The target is a DUF4864 domain-containing protein.

Target sequence: MPRRHSHFCSRFLAPLLAALALGGALHSAQADTLKTEAEVRALADKVMAEAGAGRTDDAYGLLSPYSLVDIRALENARTQARSSRMAIEALVGNSVGYEFIRSEKVGQSLLKLTYIEKTERQAIPWMFIFYKAPTGWAVSTFSNGADVDALFDH

Starting minibinder sequence: AIRLVLAQLEQQARQQGPDFRELADLYRRYRAADDDERRRIREELRRAYHRVRDRWRRRSPAPSNPALTVLRLFLAGPSGADDD

A model of the two together, with the target as the first chain:
Amino acid sequence: MPRRHSHFCSRFLAPLLAALALGGALHSAQADTLKTEAEVRALADKVMAEAGAGRTDDAYGLLSPYSLVDIRALENARTQARSSRMAIEALVGNSVGYEFIRSEKVGQSLLKLTYIEKTERQAIPWMFIFYKAPTGWAVSTFSNGADVDALFDH
Amino acid sequence: AIRLVLAQLEQQARQQGPDFRELADLYRRYRAADDDERRRIREELRRAYHRVRDRWRRRSPAPSNPALTVLRLFLAGPSGADDD
């Protein structure tokens, strides 16, 4: 299936994660970091408070200084989020809040935080993975809009 | 909401290729159909969504795709009440 992996190359815009492969090492030296897991949780709560208030672009802006991803990939993700937000709001209504779902650790250096954005009609999952670099915690990846079924894998 | 869903699918069809063209084509048929055909095409859309989503998850580093999110939310809502 190598030709199906070539969709992969032509879709570098979706690859916030592929930008991690390209830009992660360069940006990890320059990303702001957080010292404690409590500070990581506080950042994610602030990001979700903006998302739950319907200010999705501001949520991306809060996350940006702490991100290991390339700045161009992050800006592309923000642009795509602005474009899709109109369709999402038309389908599910306005955001009305958020809810923290769970925290998961793998070893001492990977922390995954899972939330939902609450809307008038449906939940929208949000997920953040933080990595503990030598200078502190930074965002390795994040996403929103995955299937809610994945939240029930525990 | 129907027009906005199509716009998202068409955008991804240009960027991601044939899987999203399939979804866009099915969605156009849905828009053009009468009520009886819409129910049948909606089931076809649901099956295609699951196939495309599963391929996307295996091949893409991104954990989600905006057009798949929009289509999922559309399919989770009430049928027949979705006219723009």
């Amino acid at each position: 299936m190598p030709r199906r992996h070539s969709h992969f190359c032509s879709r570098f815009l979706a690859p916030l994660l592929a930008a991690l492969a390209l830009g992660g090492a360069l940006h990890s030296a320059q990303a702001d970091t957080l010292k404690t897991e409590a500070e990581v949780r506080a950042l994610a709560d602030k990001v979700m408070a903006e998302a739950g208030a319907g200010r999705t672009d501001d949520a991306y802006g809060l996350l940006s200084p702490y991100s290991l991803v390339d700045i161009r990939a992050l800006e592309n993700a923000r642009t795509q989020a602005r474009s899709s937000r109109m369709a999402i709001e038309a389908l599910v209504g306005n955001s009305v809040g958020y809810e923290f779902i769970r925290s998961e650790k793998v070893g001492q250096s990977l922390l995954k935080l899972t939330y939902i954005e609450k809307t008038e009609r449906q939940a929208i999952p949000w997920m953040f993975i933080f990595y503990k670099a030598p200078t502190g915690w930074a965002v390795s990846t994040f996403s929103n809009g995955a299937d809610v079924d994945a939240l029930f894998d525990h | 909401a129907i027009r906005l869903v199509l716009a998202q699918l068409e955008q991804q069809a240009r960027q991601q290729g044939p899987d999203f063209r399939e979804l866009a084509d099915l969605y156009r048929r849905y828009r053009a159909a009468d009520d009886d055909e819409r129910r049948r095409i909606r089931e076809e859309l649901r099956r295609a969504y699951h196939r495309v989503r599963d391929r996307w998850r295996r091949r893409s580093p991104a954990p989600s795709n905006p057009a798949l999110t929009v289509l999922r939310l559309f399919l989770a809502g009430p049928s027949g009440a979705d006219d723009d």

All structures and binding outcomes here are computed predictions, and none has been measured experimentally.

## Design 1: A32D

A32, in the binder's second helix, makes no lasting contact with the target. With aspartate there, predicted affinity rises. D32 is also away from the interface, although the pose shifts and binder A1 loses its packing against target A90. The contacts do not explain the gain. A32D joins the parent sequence.

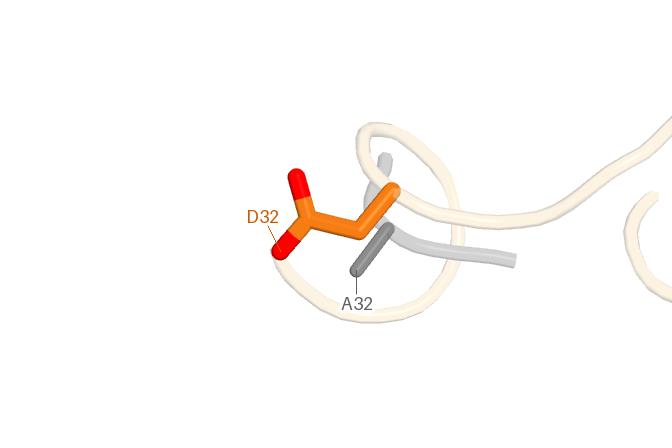
A32D, with the old side chain in gray and the new one in orange; target residues, blue in these close-ups, are too distant to appear here. The close-ups each come from a single predicted structure, whose polar contacts are dashed; the discussion ignores those that don't recur across predictions.

## Design 2: V70T

V70, in the binder's fourth helix, rests against target A87. The threonine variant is predicted to bind more weakly. T70 still meets A87, but binder Q8 loses its hydrogen bond to the backbone of target S83, and binder P66 leaves target Q80. Threonine is about the size of valine, so its hydroxyl probably suits this nonpolar spot poorly. V70 stays.

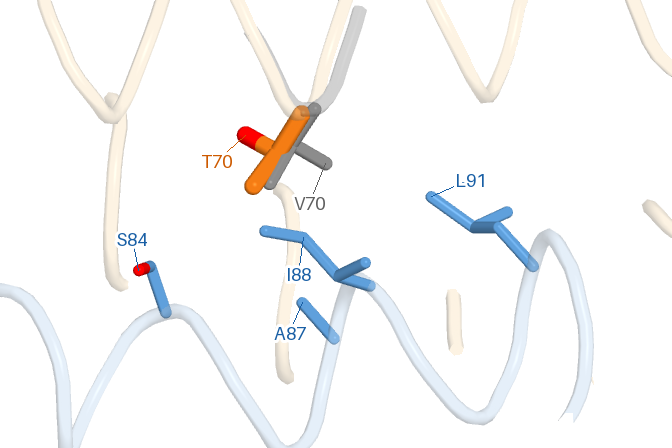
V70T beside target S84, A87, I88 and L91.

## Design 3: L4F

L4, in the binder's first helix, lies against target M86 and A87. Predicted affinity is lower with phenylalanine. F4 touches the same residues, so the contacts give no clear reason, though a rigid ring may fit this helical surface less well. The parent keeps L4.

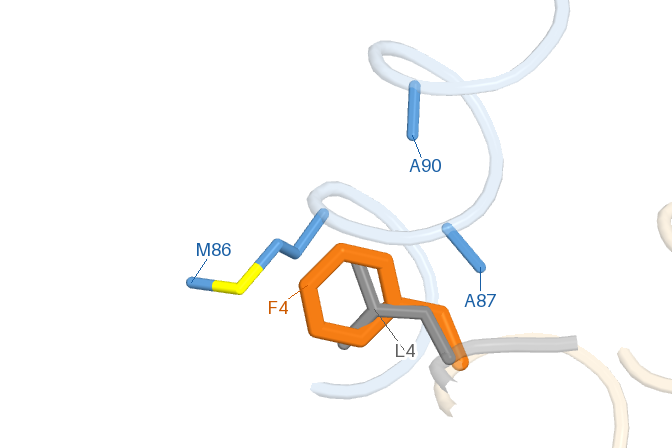
L4F with target M86, A87 and A90.

## Design 4: R72E and G77A

R72, in the binder's fourth helix, hydrogen bonds to the backbone of target G145 and A146 and lies against D147. Binder G77, in a loop, only grazes target Q122. Together the replacements make predicted affinity fall sharply.

E72 touches A146 and D147 but loses the hydrogen bonds and puts a negative charge beside D147, while A77 has no stable contact. Binder L73 gains contact with target A146, but the R53 salt bridge to target D147, the P63 contact with target S143 and the L73 backbone bond to target Q122 disappear. Charge repulsion is a likely cause, though G77A may contribute. Neither replacement is kept.

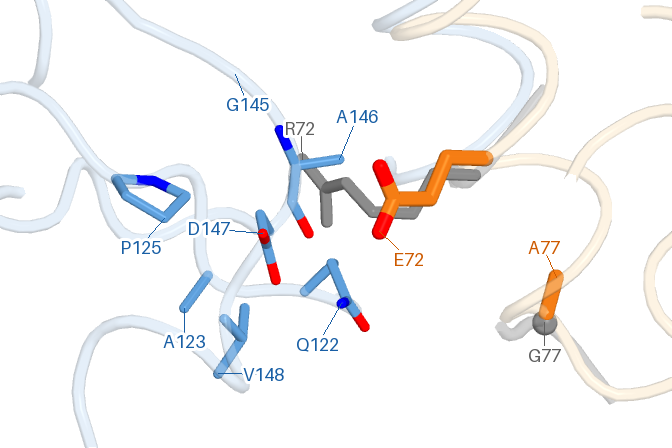
R72E and G77A near target Q122, G145, A146 and D147.

## Design 5: P63Y

P63, in the loop before the binder's fourth helix, contacts the target strand at F142 and S143. Tyrosine leaves predicted affinity essentially unchanged. Y63 instead meets the target's helical residues A73 and A77, so one set of contacts may simply offset the other. The parent is unchanged.

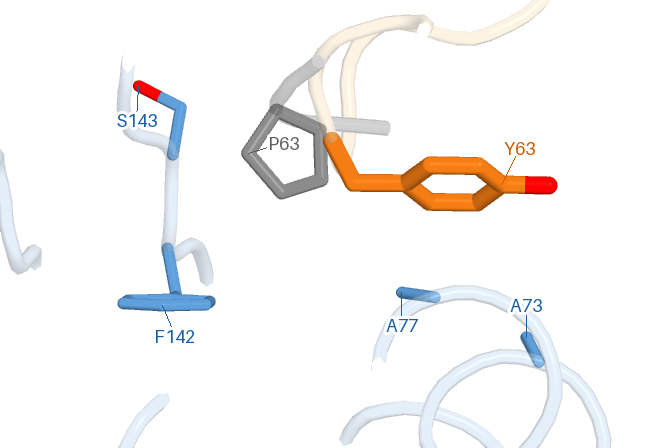
P63Y with target A73, A77, F142 and S143, the old binder overlaid on the new pose.

## Design 6: R53Y and P63D

R53, in the binder's third helix, forms a salt bridge with target D147, and binder P63 sits against target F142 and S143. With both replaced, predicted affinity decreases. Y53 only brushes D147, and D63 makes glancing contact with target S10 and F12. Either the lost charge pair or the lost packing could be responsible. Both replacements are dropped.

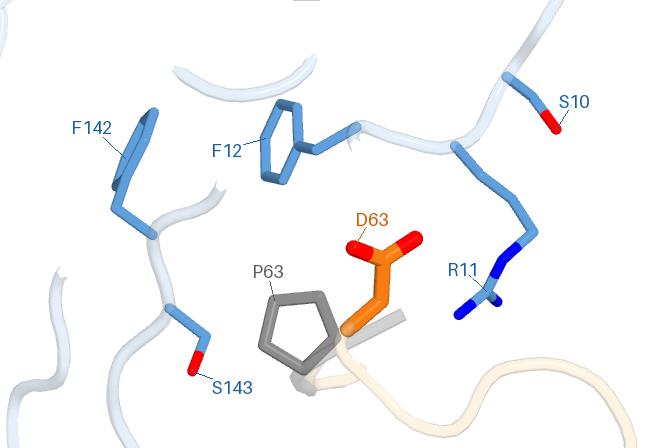
P63D with target S10, R11, F12, F142 and S143.

## Design 7: F74L

F74, in the binder's fourth helix, leans on target L91. The leucine variant is predicted to bind much more weakly. L74 still reaches L91, while binder A1 gains contact with target A90 and binder P63 trades target S143 for A77. The broad aromatic ring may cover L91 or support the binder's helices in a way leucine cannot. F74 is retained.

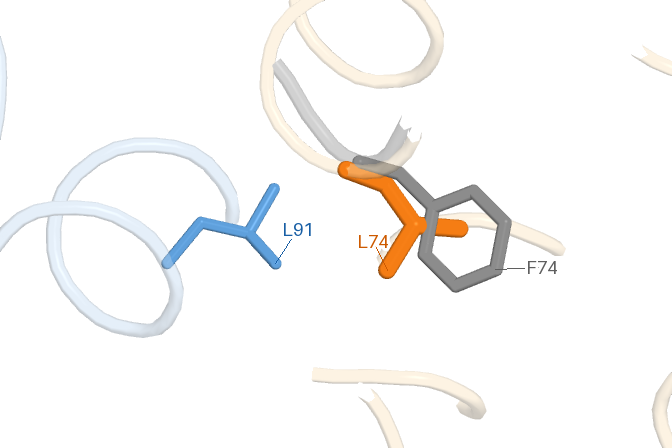
F74L against target L91, the old binder overlaid on the new pose.

## Design 8: L73G

L73, also in the binder's fourth helix, nestles against target I88 and V92, and its backbone hydrogen bonds to target Q122. Predicted affinity drops steeply with glycine. The variant cannot be placed reliably on the target, so its contacts are unknown. Glycine removes the hydrophobic side chain and tends to loosen helices, and either effect could matter. L73 stays.

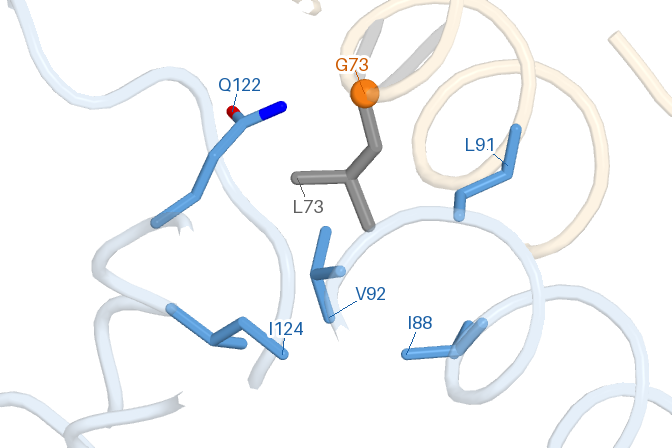
L73G overlaid on the earlier pose, with target I88, L91, V92, Q122 and I124.

## Design 9: A1F and V5L

A1, at the binder's N-terminus, lightly touches target A90 and L91, and V5, in its first helix, sits against L91. Predicted affinity is far lower for the pair of replacements. No dependable binding arrangement emerges. Both side chains grow, which may crowd the surface around L91, but their effects cannot be separated. Neither is carried forward.

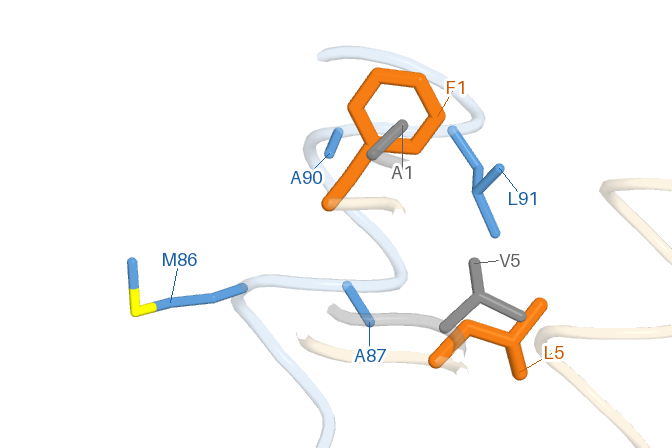
A1F and V5L overlaid on the earlier pose, with target M86, A87, A90 and L91.

## Design 10: V5F

Here binder V5, the neighbor of target L91, is replaced alone. Predicted affinity falls substantially. F5 loses L91 and only skims target A87, and binder P63 loses target S143. Position 5 seems to have room only for a compact side chain, which would also fit design 9. The parent keeps valine.

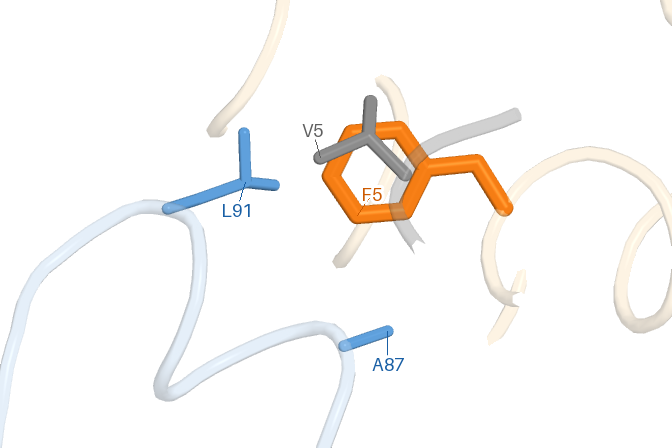
V5F with target A87 and L91.

## Design 11: L4V

Binder L4 spans target M86 and A87. With valine, the design is predicted to bind more weakly. V4 holds A87 but no longer reaches M86, and binder P63 moves from target S143 to A77. Since phenylalanine also lowers predicted affinity, leucine appears to offer a suitable combination of reach and shape. It remains in the parent.

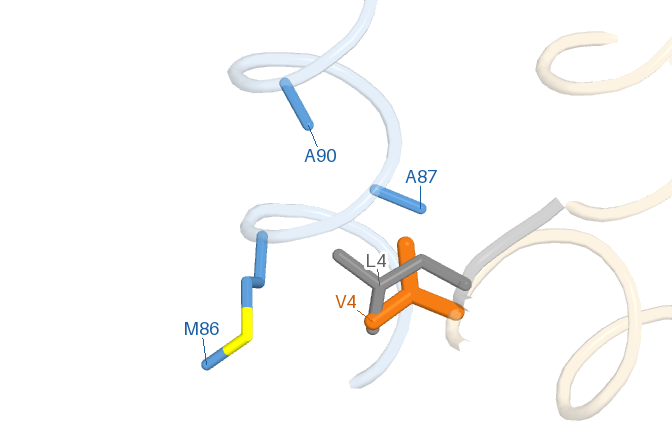
L4V with target M86, A87 and A90.

## Design 12: R57M

R57, in the binder's third helix, has only marginal contact with target D147. Predicted affinity is about the same with methionine. M57 has no persistent partner, and binder L73 picks up target L91. This peripheral charge apparently adds little. The replacement is not adopted.

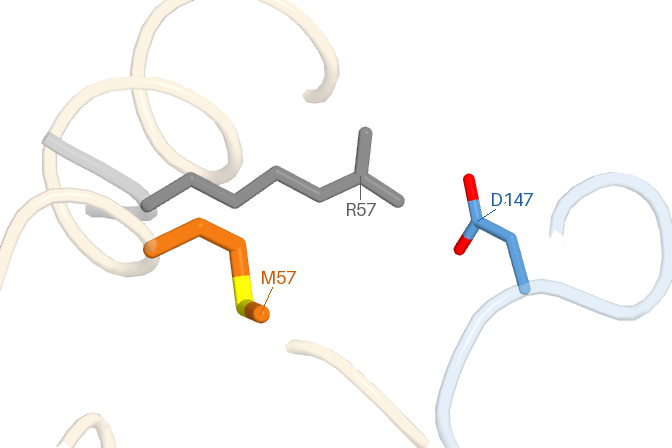
R57M near target D147.

## Design 13: L73P

Binder L73 contacts target I88 and V92 through its side chain and Q122 through its backbone. Proline makes predicted affinity decrease greatly, and the position of the binder becomes uncertain. Like glycine, proline lacks leucine's hydrophobic reach and is unfavorable within a helix, so packing, helix shape or both may be lost. L73 is kept.

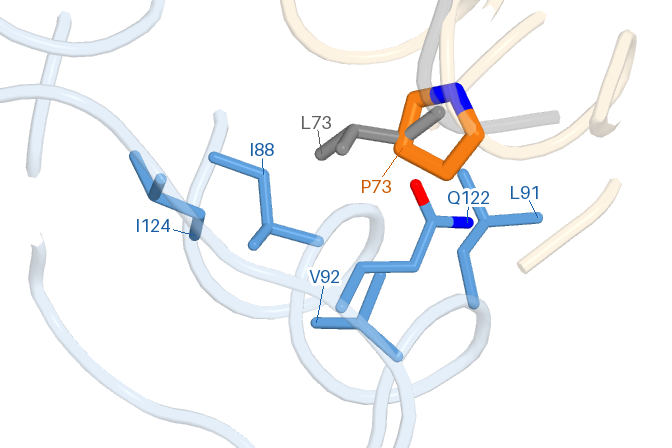
L73P overlaid on the earlier pose, with target I88, L91, V92, Q122 and I124.

## Design 14: Q8V and P63L

Q8, in the binder's first helix, hydrogen bonds to the side chain and backbone of target S83 and touches S84. Binder P63 lies on target F142 and S143. With both replacements, predicted affinity is much higher.

V8 gives up the hydrogen bonds but keeps S84. L63 settles among target V69, A73, L74 and F142. Binder A62 and S64 gain backbone hydrogen bonds with the backbone of target F142, and binder P66 gains contact with target A81. Leucine plausibly fills a hydrophobic pocket that tyrosine only partly engages, letting the loop align with the target strand. Neither replacement is tested alone, however, so the gain belongs to the pair. Both enter the parent sequence.

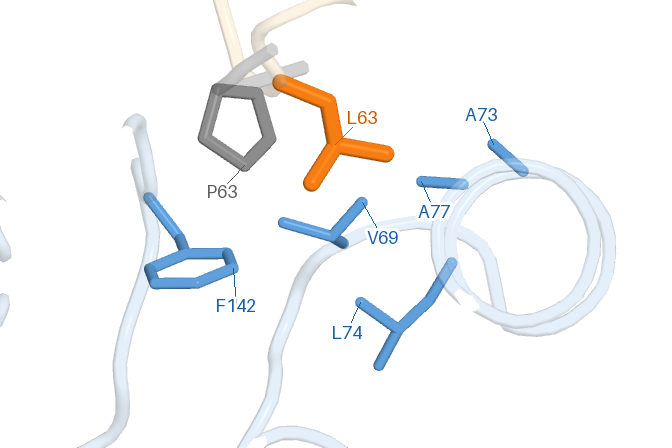
P63L among target V69, A73, L74, A77 and F142, the old binder overlaid on the new pose.

## Design 15: Q12E

Q12, in the binder's first helix, hydrogen bonds to target Q80. Predicted affinity holds steady with glutamate. E12 keeps the bond, probably because either side chain can accept a hydrogen bond from the Q80 amide. The parent retains Q12.

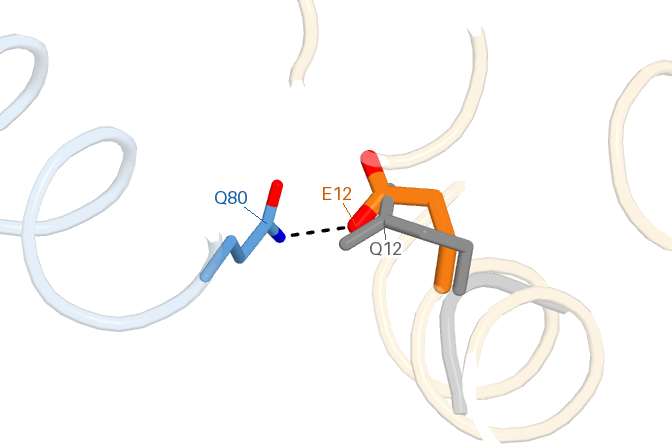
Q12E beside target Q80.

## Design 16: S64L

S64, in the binder loop, pairs backbone to backbone with target F142, touches S143 and hydrogen bonds to the N144 backbone. Predicted affinity falls with leucine. The pose shifts, and L64 lies against target S143, G145 and A146 without those hydrogen bonds. Binder T69 gains a bond to the target G145 backbone, but binder Q11, A62 and L63 lose their contacts with target S83, F142 and A73, respectively. The bulkier side chain likely pushes the loop off the strand. S64 stays.

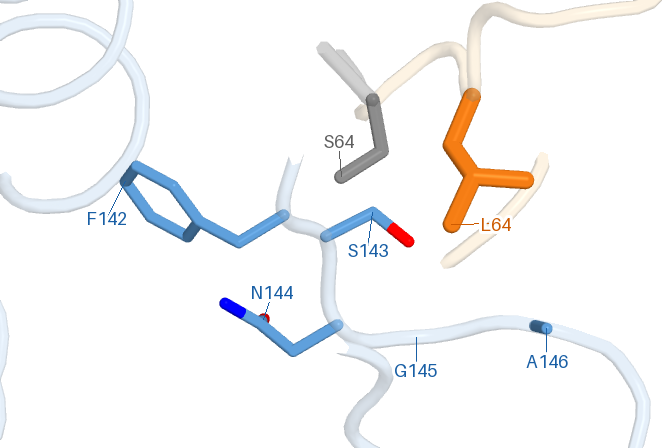
S64L along target F142, S143, N144, G145 and A146.

## Design 17: P66S

P66, near the start of the binder's fourth helix, rests against target Q80 and A81. The serine variant is predicted to bind more tightly. S66 touches the same residues, so the contacts leave the gain unexplained, although a less constrained backbone might help. P66S joins the parent sequence.

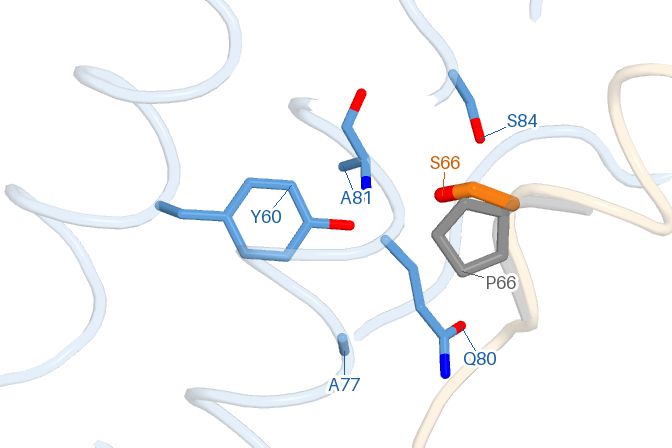
P66S with target Y60, A77, Q80, A81 and S84.

## What the predictions favor

The best design overall is design 17, which carries A32D, Q8V, P63L and P66S and is predicted to bind much more tightly than the starting binder.

Final sequence: AIRLVLAVLEQQARQQGPDFRELADLYRRYRDADDDERRRIREELRRAYHRVRDRWRRRSPALSNSALTVLRLFLAGPSGADDD

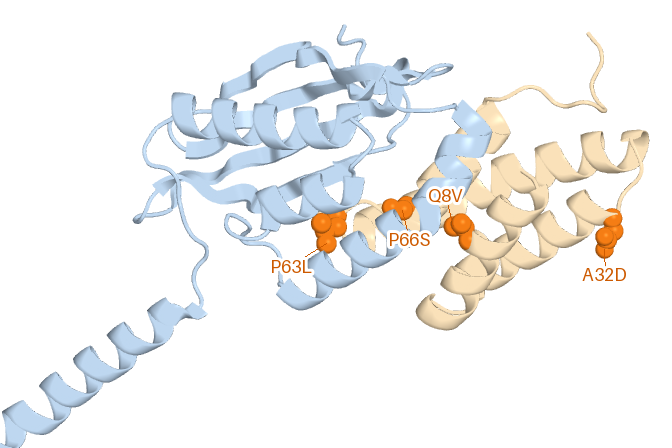
The final complex, with the target in pale blue, the binder in pale orange and side chains that differ from the start as orange spheres.

On the target's helical surface from M86 to V92, the predictions favor nonpolar binder side chains of well-matched size: leucine at 4 and 73, compact valine at 5 and 70, and an aromatic ring at 74. Near the target strand, they favor L63 in the pocket around target V69, A73, L74 and F142, tested together with V8 against target S84. Small, polar serines are preferred at 64, beside the target's N144 backbone, and at 66, against target Q80 and A81. Around target D147, the favored designs keep the positive charges of binder R53 and R72, although neither is tested alone. Binder positions 12 and 57 tolerate the replacements tried.

The predictions argue against bulk at binder positions 5 and 64, either a ring or a shorter side chain at 4, a hydroxyl at 70, glycine or proline at 73, leucine at 74, and probably a negative charge facing target D147.